# Side-chain swaps in a minibinder for a DUF1876 protein

Our target was a DUF1876 domain-containing protein from Microbacterium.

Target sequence: MIEVEFRRPAASGYEAVGVLRVEDDGSYRVSGDIGVDLEEVTIMDRSAPGGRLALADDPVAWARKARRAFRTGYLVPVVVADTSPAASAPIVEG

Starting minibinder: MSEEELKEIERERLIREIDELLDEIVKAPGGKKVLVDKVVEKLRELKEVIPNPVERENLEDIIEEAEEIVKKPFKPKEYEFFVFHVKAIIAN

Predicted complex (target, then binder):
């Protein structure tokens, strides 16, 4: 399970506007009013066909990569939970 | 004082210092690269006192973002996004 909270600036700091929750089986749900349709947004991923990754194609990979590649609006994706297998595969040590 | 208590004190101090640097980045008419480099130093120190691997990965990602933006031609929006991103990560 991976949980991504989408945050944006507010007068008192930050406002959590929605959450993406992805299960290990690839099912996912979006809660809140994020202001964008996450299923319509792709993120850059060199390992994906055409260099872009869609949420529906690989929701677990999307959720992990969004913190690096998601740049839509003033939304900041923050991974708040990650209990999925291979979550700690830190291949890049350098 | 225990090692865990010392790390929590250090975490709170580093968060305050980072927040002050971010305010300077917003207000500065120039020299933002130097301020971003200082934020990176503090983020690396902060990463060392945070035990949660998800939080450490978030810090690694924002450090990488900072190293990329200082290499590009200056664009105010890029620094604005960076400030928002750091604040979102450290605010908990």
């Amino acid at each position: 399970m991976i949980e991504v909270e989408f945050r944006r600036p507010a007068a008192s700091g930050y406002e959590a506007v929605g959450v993406l929750r992805v299960e290990d089986d690839g099912s996912y749900r979006v809660s809140g009013d994020i202001g964008v349709d996450l299923e319509e947004v792709t993120i850059m991923d060199r390992s994906a066909p055409g260099g872009r990754l869609a949420l529906a194609d690989d929701p677990v990979a999307w959720a992990r990569k969004a913190r690096r590649a998601f740049r839509t609006g003033y939304l900041v994706p923050v991974v708040v939970a990650d209990t999925s297998p291979a979550a700690s595969a830190p291949i890049v040590e350098g | 004082m225990s090692e865990e208590e010392l790390k929590e004190i250090e975490r709170e101090r580093l968060i305050r210092e980072i927040d002050e640097l971010l305010d300077e980045i917003v207000k500065a008419p120039g020299g933002k690269k130097v301020l971003v480099d200082k934020v990176v130093e503090k983020l690396r120190e902060l990463k060392e006192v945070i035990p949660n691997p998800v939080e450490r990965e978030n810090l690694e990602d924002i450090i990488e973002e900072a190293e990329e933006i200082v290499k590009k031609p200056f664009k105010p929006k890029e620094y604005e996004f960076f400030v928002f991103h750091v604040k979102a990560i450290i605010a908990n």

Every structure here was predicted, and each swap's effect was inferred from the modelled interface, so nothing was measured.

## Round 1: Glu65Asp and His85Tyr

Status of this pair: predicted affinity about the same as the starting design's. On the binder's third helix, Glu65 had formed a salt bridge with the target's Arg71, and on the fourth, His85 had rested against the target's Val76. Aspartate keeps the charge with less reach, while tyrosine brings a larger ring. The variant could not be placed reliably, so we cannot say whether either contact survived. The starting design remained the incumbent, our best so far.

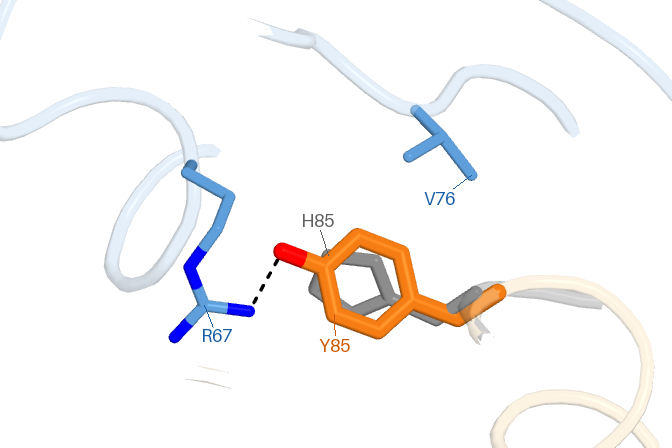
His85Tyr near the target's Arg67 and Val76, with the old side chain gray, the new one orange and target residues blue. Here and below, any dashes link polar atoms that lie close in one sampled model; the discussion ignores those that don't recur across predictions.

## Round 2: Asn58Gln, Val83Phe and Phe84Met

What these swaps did, basically, was boost predicted binding. On the third helix, Gln58 kept asparagine's hydrogen bond to the backbone of the target's Val79 and also leaned against that residue. On the fourth, Met84 lost a backbone hydrogen bond to the target's Tyr14 but kept its Pro9 and Tyr74 contacts and added Val76. Val83 had grazed the target's Tyr14, whereas Phe83 made no lasting contact.

The binder also shifted, gaining salt bridges from its Asp61 to the target's Arg71 and from its Glu65 to the target's Arg67. Those may have helped, but no single swap can take the credit. All three were carried forward.

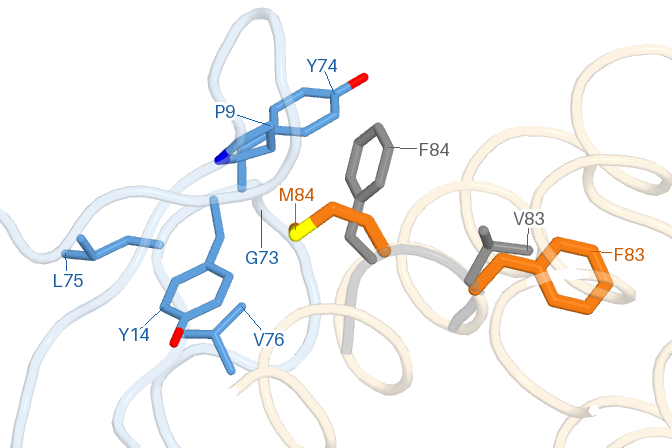
Phe84Met and Val83Phe, with the target's Pro9, Tyr14, Tyr74 and Val76.

## Round 3: Val54Glu, Ile62Val and Ile89Val

When these swaps were applied, the predicted hold on the target weakened sharply, leaving no dependable pose. The binder's Val54 had sat against the target's Val79 and Asp82, so glutamate there plausibly brought like charges together. The two isoleucines, each now shortened, had been near the target's Arg67, with Ile62 pressing on it and Ile89 only brushing it. The incumbent stayed.

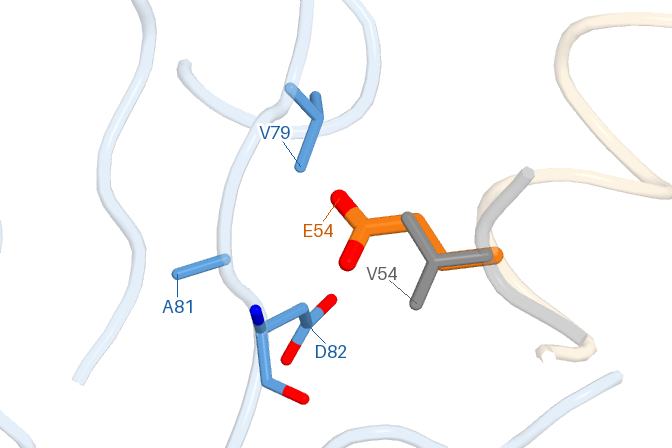
Val54Glu laid onto the earlier pose, beside the target's Val79, Ala81 and Asp82.

## Round 4: Glu68Gln, Phe81Gln and Ala88Glu

When introduced into the incumbent, this trio severely impaired predicted binding, and the placement became uncertain. The binder lost the charge behind Glu68's salt bridge to the target's Arg71, along with the Phe81 ring that had covered the target's Thr72, Gly73 and Tyr74. Its small Ala88, which had nestled against the target's Val76, became long and charged. Any of these could have hurt, and none was kept.

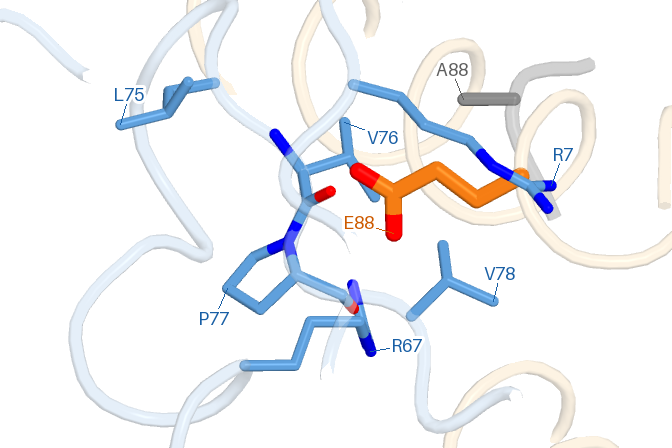
Ala88Glu laid onto the earlier pose, with the target's Arg7, Arg67, Val76 and Val78.

## Round 5: Val54Met and Ala88Ile

With these swaps, the binder was expected to bind far less tightly, and both were dropped. Its Val54 had touched the target's Val79 and Asp82, while its Ala88 had met the target's Val76 and made a backbone hydrogen bond to Arg7. Notice that both replacements were hydrophobic but bigger. Crowding is a reasonable guess, though there was no trustworthy pose to check it against.

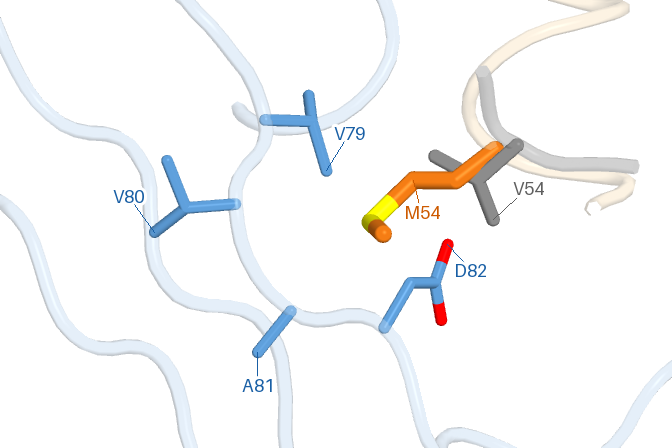
Val54Met beside the target's Val79, Val80, Ala81 and Asp82.

## Round 6: Gln58Asn and Phe81Ile

Status of this pair: predicted affinity improved over the incumbent. The restored Asn58 still hydrogen-bonded to the backbone of the target's Val79. Ile81 merely skimmed the target's Arg71, where phenylalanine had covered Thr72 through Tyr74. Elsewhere, the binder's Val54 reached the target's Val80, and its His85 lost a hydrogen bond to the backbone of the target's Phe70. These contacts do not readily explain the gain. The variant became the incumbent.

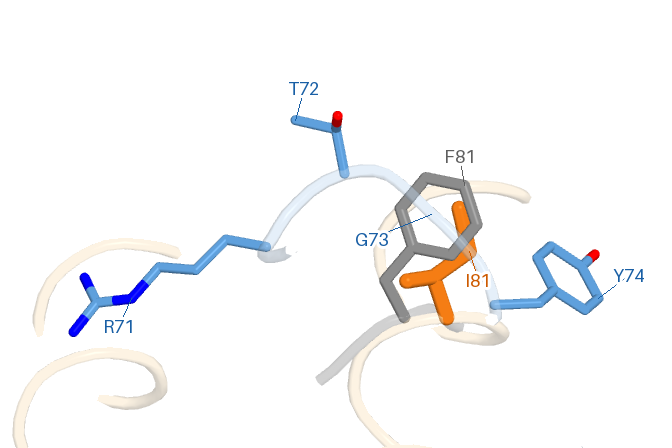
Phe81Ile beside the target's Arg71, Thr72, Gly73 and Tyr74.

## Round 7: Glu57Gln, Ile62Ala and Ile81Phe

What this set did, basically, was cut predicted binding drastically, with no clear pose remaining. The binder's Glu57 had held no lasting contact, and its Ile62 and Ile81 had only grazed the target's Arg67 and Arg71, respectively. So the contacts tell us little. Alanine at 62 may have weakened the binder's own packing, or the lost charge may have mattered near those arginines. The incumbent stood.

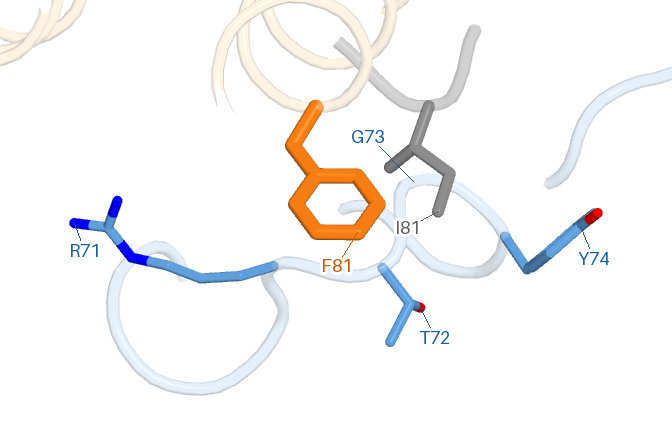
Ile81Phe next to the target's stretch from Arg71 to Tyr74.

## Round 8: Asn58Tyr, Glu60Arg and Ile81Arg

When these swaps were applied, the modelled interaction became much weaker and the pose doubtful. Tyrosine replaced the compact amide that had bonded to the backbone of the target's Val79. The binder's Glu60 had no stable partner, but the two new arginines added positive charge, one of them near the target's Arg71. Bulk and repulsion were both plausible causes, and nothing was carried forward.

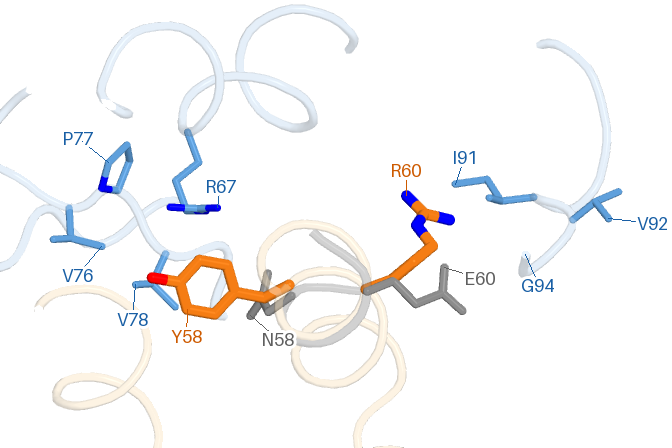
Asn58Tyr and Glu60Arg laid onto the earlier pose, with the target's Arg67, Val76, Pro77 and Val78.

## Round 9: Met84Phe and His85Met

When introduced together, these swaps badly impaired predicted binding, and no convincing pose emerged. The binder's Met84 had lain against the target's Tyr74. Its His85 had both touched the target's Val76 and hydrogen-bonded to Arg67. Methionine can supply a greasy surface but is a poor hydrogen-bond partner, which may account for the loss. The incumbent was unchanged.

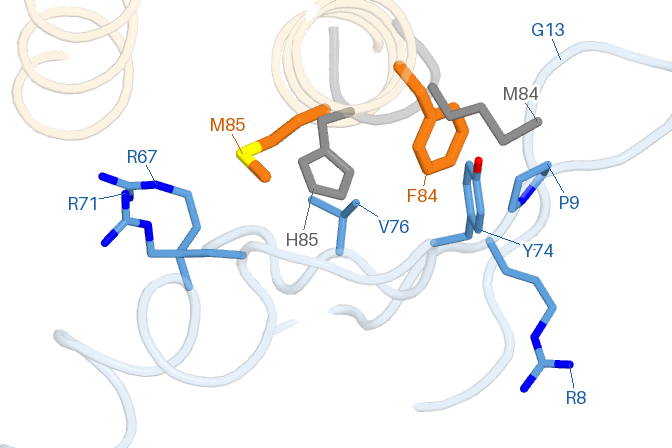
His85Met and Met84Phe among the target's Pro9, Arg67, Arg71, Tyr74 and Val76.

## Round 10: Val54Ile, Glu68Val, Glu80Gln and Ile81Ser

With these four, the binder was expected to bind much less tightly, and its position was unresolved. Isoleucine enlarged a side chain already touching the target's Val79, Val80 and Asp82, while serine removed hydrophobic bulk near the target's Arg71. Neither glutamate had a persistent contact, though losing both made the binder less complementary to an arginine-rich surface. We cannot separate these effects, and none of the swaps was retained.

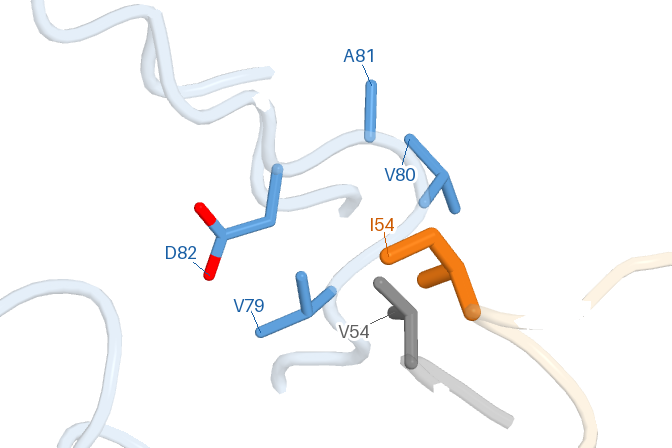
Val54Ile alongside the target's Val79, Val80, Ala81 and Asp82.

## Round 11: Met1Pro, Ile62Leu, Glu80Asp and Met84Phe

Status of this set: predicted affinity rose above the incumbent's. Look at binder position 84. Methionine had rested on the target's Tyr74, whereas phenylalanine's broad ring spread across Arg8, Pro9, Tyr14, Tyr74 and Val76. The binder also gained contacts from Lys87 to the target's Gly13 and from Ile89 to the target's Val76.

Pro1 made no lasting contact, Leu62 brushed the target's Arg67 as isoleucine had, and Asp80 just reached the target's Tyr74. The ring is a tempting explanation, and it would point to His85Met as the trouble in round 9, but neither swap was isolated. All four entered the incumbent.

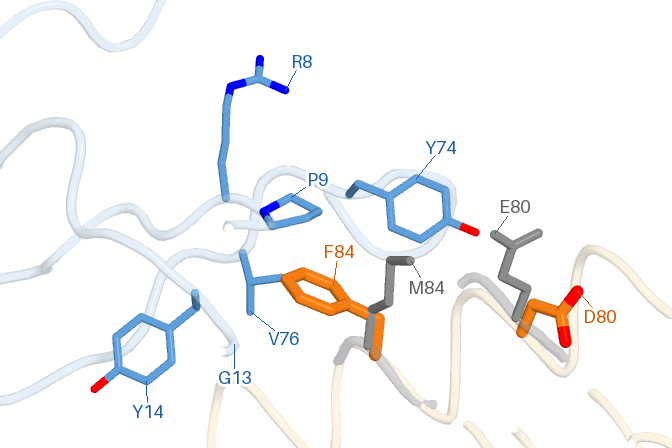
Met84Phe and Glu80Asp, with the target's Arg8, Pro9, Tyr14, Tyr74 and Val76.

## Round 12: Pro51Val

What Pro51Val did, basically, was boost predicted binding. This binder position lies in the loop before the third helix, and neither residue made sustained contact with the target, so contacts cannot explain the result. Removing proline's constraint on the backbone may have let that helix settle differently. Val51 was carried forward.

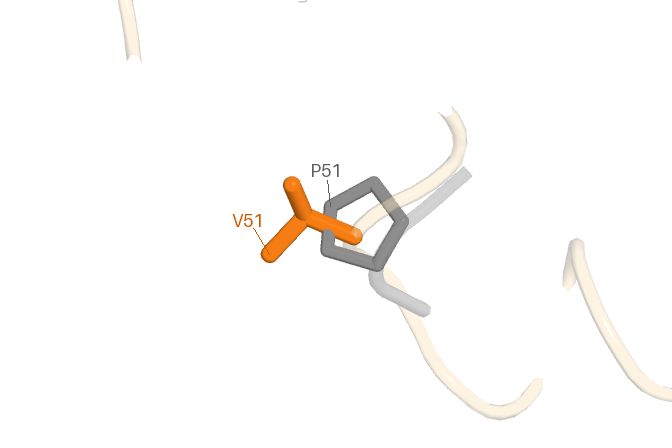
Pro51Val, with no target residue close enough to be drawn.

## Round 13: Ile81Glu, Phe84Ala and His85Asn

When these swaps were applied, predicted binding fell steeply, and the binder could not be placed with any assurance. By now its Ile81 lay along the target's Thr72, Gly73 and Tyr74, and its Phe84 covered the patch around the target's Pro9. Its His85 hydrogen-bonded to the target's Arg67 and Gly73 backbone while touching Arg71 and Val76. A charge and two smaller side chains probably dismantled much of this cluster. The incumbent held.

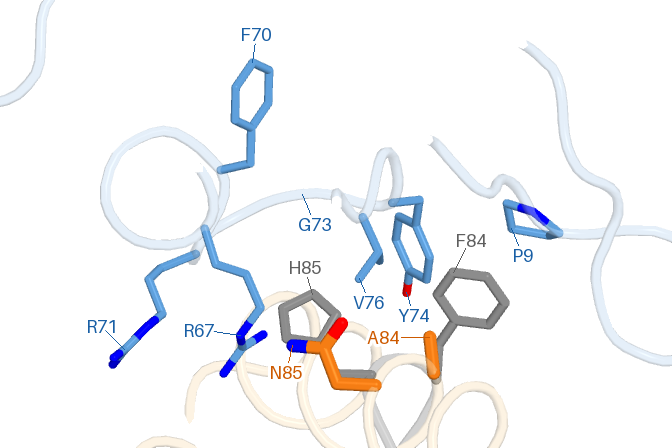
Phe84Ala and His85Asn laid onto the earlier pose, with the target's Pro9, Arg67, Gly73, Tyr74 and Val76.

## Round 14: Val54Glu and Phe84Met

When introduced into the incumbent, this pair greatly impaired predicted binding, leaving the pose unsettled. Glutamate again replaced the valine beside the target's acidic Asp82, and methionine replaced the ring spanning the target's Pro9, Tyr14 and Tyr74. Met84 had served in earlier incumbents, so suspicion leans toward Glu54, although both may have contributed. Neither was kept.

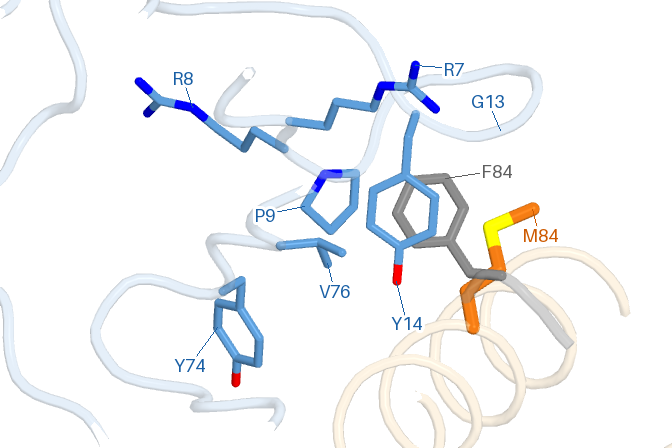
Phe84Met among the target's Arg8, Pro9, Tyr14, Tyr74 and Val76.

## Round 15: Asn58Gln and Ile81Lys

With these swaps, the binder was expected to bind far more weakly, and no reliable pose was found. Glutamine at 58 had previously managed the same hydrogen bond as asparagine, to the backbone of the target's Val79. Lysine seems the likelier problem, since it replaced a nonpolar contact along the target's Thr72 to Tyr74 with a positive charge near Arg71. The incumbent remained.

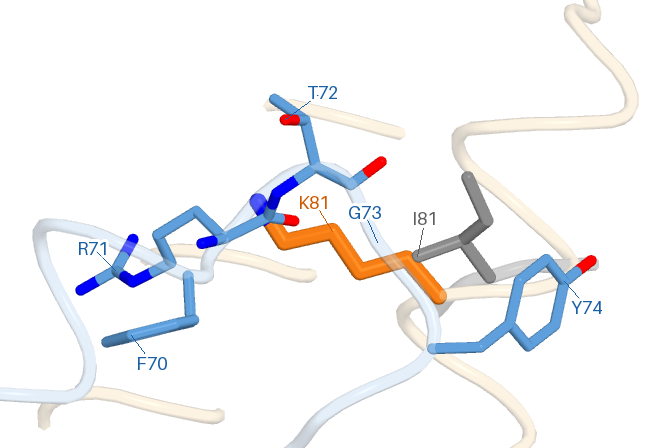
Ile81Lys laid onto the earlier pose, beside the target's Arg71, Thr72, Gly73 and Tyr74.

## Round 16: Asp61Trp

Status of Asp61Trp: predicted affinity greatly diminished versus the incumbent. Here we can pin the result on one swap. The binder's Asp61 had formed salt bridges with the target's Arg67 and Arg71. Tryptophan instead lay against the target's Asp45, Arg46 and Arg68, and the binder shifted, so its Glu65 and His85 also lost their bonds to the target's Arg67. The aspartate had apparently anchored a wider polar network, and it stayed.

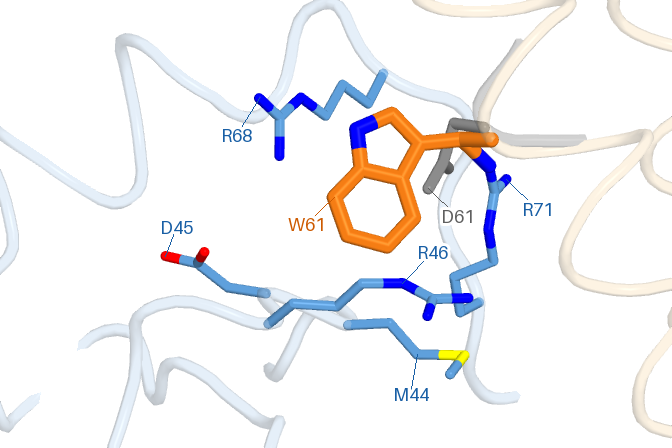
Asp61Trp with the old binder laid onto the new pose, near the target's Asp45, Arg46, Arg68 and Arg71.

## Round 17: Asn58Glu and Ile81Met

What this pair did, basically, was reduce predicted binding by a wide margin. Met81 preserved the contacts with the target's Thr72 to Tyr74, but Glu58 lost the bond to the target's Val79 backbone. A carboxylate cannot donate a hydrogen bond as an amide can, which may be why. The binder's Asp61 and His85 also lost their bonds to the target's Arg67, and a new salt bridge from its Glu57 to the target's Arg68 evidently did not compensate. Both swaps were dropped.

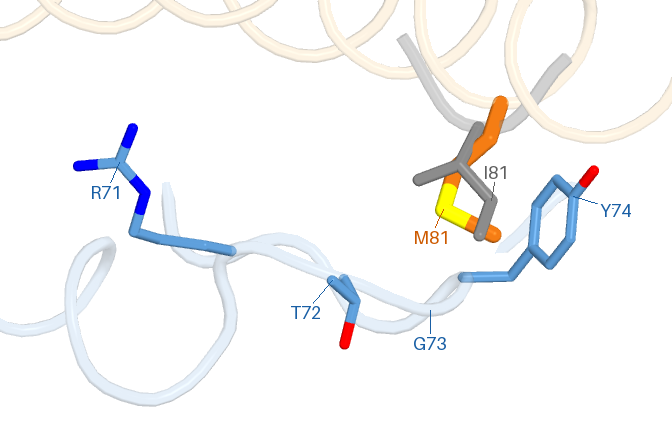
Ile81Met against the target's Arg71, Thr72, Gly73 and Tyr74.

## Round 18: Ile81Leu, Ala88Met and Ile89Tyr

When these swaps were applied, the predicted grip weakened greatly. Leu81 kept isoleucine's contacts and added a backbone hydrogen bond to the target's Tyr74. Met88 reached the target's Tyr14 but lost alanine's backbone bond to Arg7, and Tyr89 gave up isoleucine's contacts with the target's Arg67 and Val76. Farther away, the binder's Val54 and Asn58 both let go of the target's Val79. Extra bulk on one helix may have unseated the other. The incumbent stood.

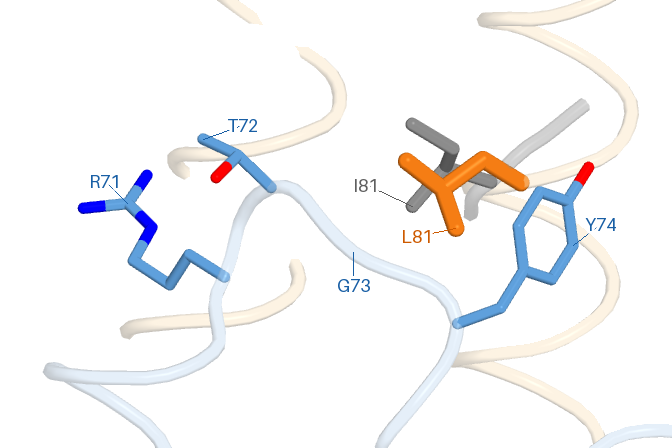
Ile81Leu beside the target's Arg71, Thr72, Gly73 and Tyr74.

## Round 19: Asn52Ala, Ile81Lys, Phe84Glu and His85Asn

When introduced into the incumbent, these swaps severely impaired predicted binding and left the placement in doubt. The binder's loop residue Asn52 had no regular partner. Its Ile81 and Phe84, however, had both rested on the target's Tyr74, and charged replacements probably suited that surface poorly. Asparagine may also have been too short to keep His85's bonds to the target's Arg67 and Gly73. None was adopted.

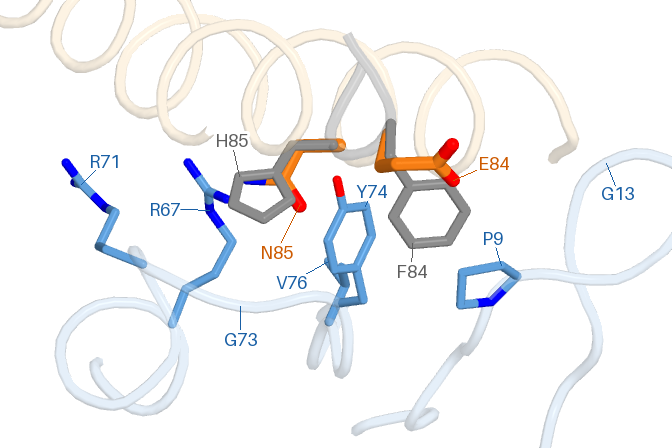
Phe84Glu and His85Asn laid onto the earlier pose, with the target's Pro9, Arg67, Arg71, Tyr74 and Val76.

## What this target wants from a binder

The best design came from round 12, with a confidently modelled interface and far better predicted binding than the start. Its net swaps were Met1Pro, Pro51Val, Ile62Leu, Glu80Asp, Phe81Ile and Val83Phe.

Final sequence: PSEEELKEIERERLIREIDELLDEIVKAPGGKKVLVDKVVEKLRELKEVIVNPVERENLEDLIEEAEEIVKKPFKPKEYDIFFFHVKAIIAN

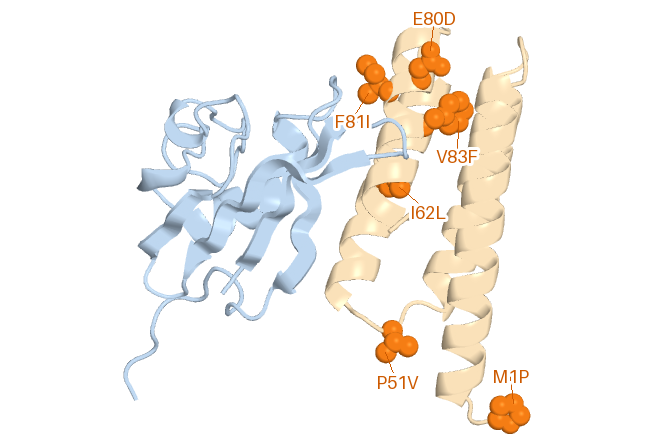
The final complex, with the target pale blue, the binder pale orange and side chains that differ from the start as orange spheres.

On the binder's third helix, the predictions favored acidic residues at 61 and 65, facing the target's Arg67 and Arg71, with the clearest evidence for Asp61. They also favored a compact valine at 54 and an amide at 58, both meeting the target's Val79.

On the fourth helix, they favored isoleucine at 81 along the target's Thr72 to Tyr74, and a large hydrophobic residue at 84, phenylalanine in the best design, over the target's Pro9, Tyr14 and Tyr74. Histidine at 85 combined packing with hydrogen bonds, while a small Ala88 and a nonpolar Ile89 fitted against the target's Val76. Away from the interface, valine beat proline at binder position 51.

The predictions argued against tryptophan at 61, charge at 54, 58, 81 or 84, and extra bulk at 54 or 88. Apart from the tryptophan, those warnings came from combined swaps, so take them as tendencies rather than rules.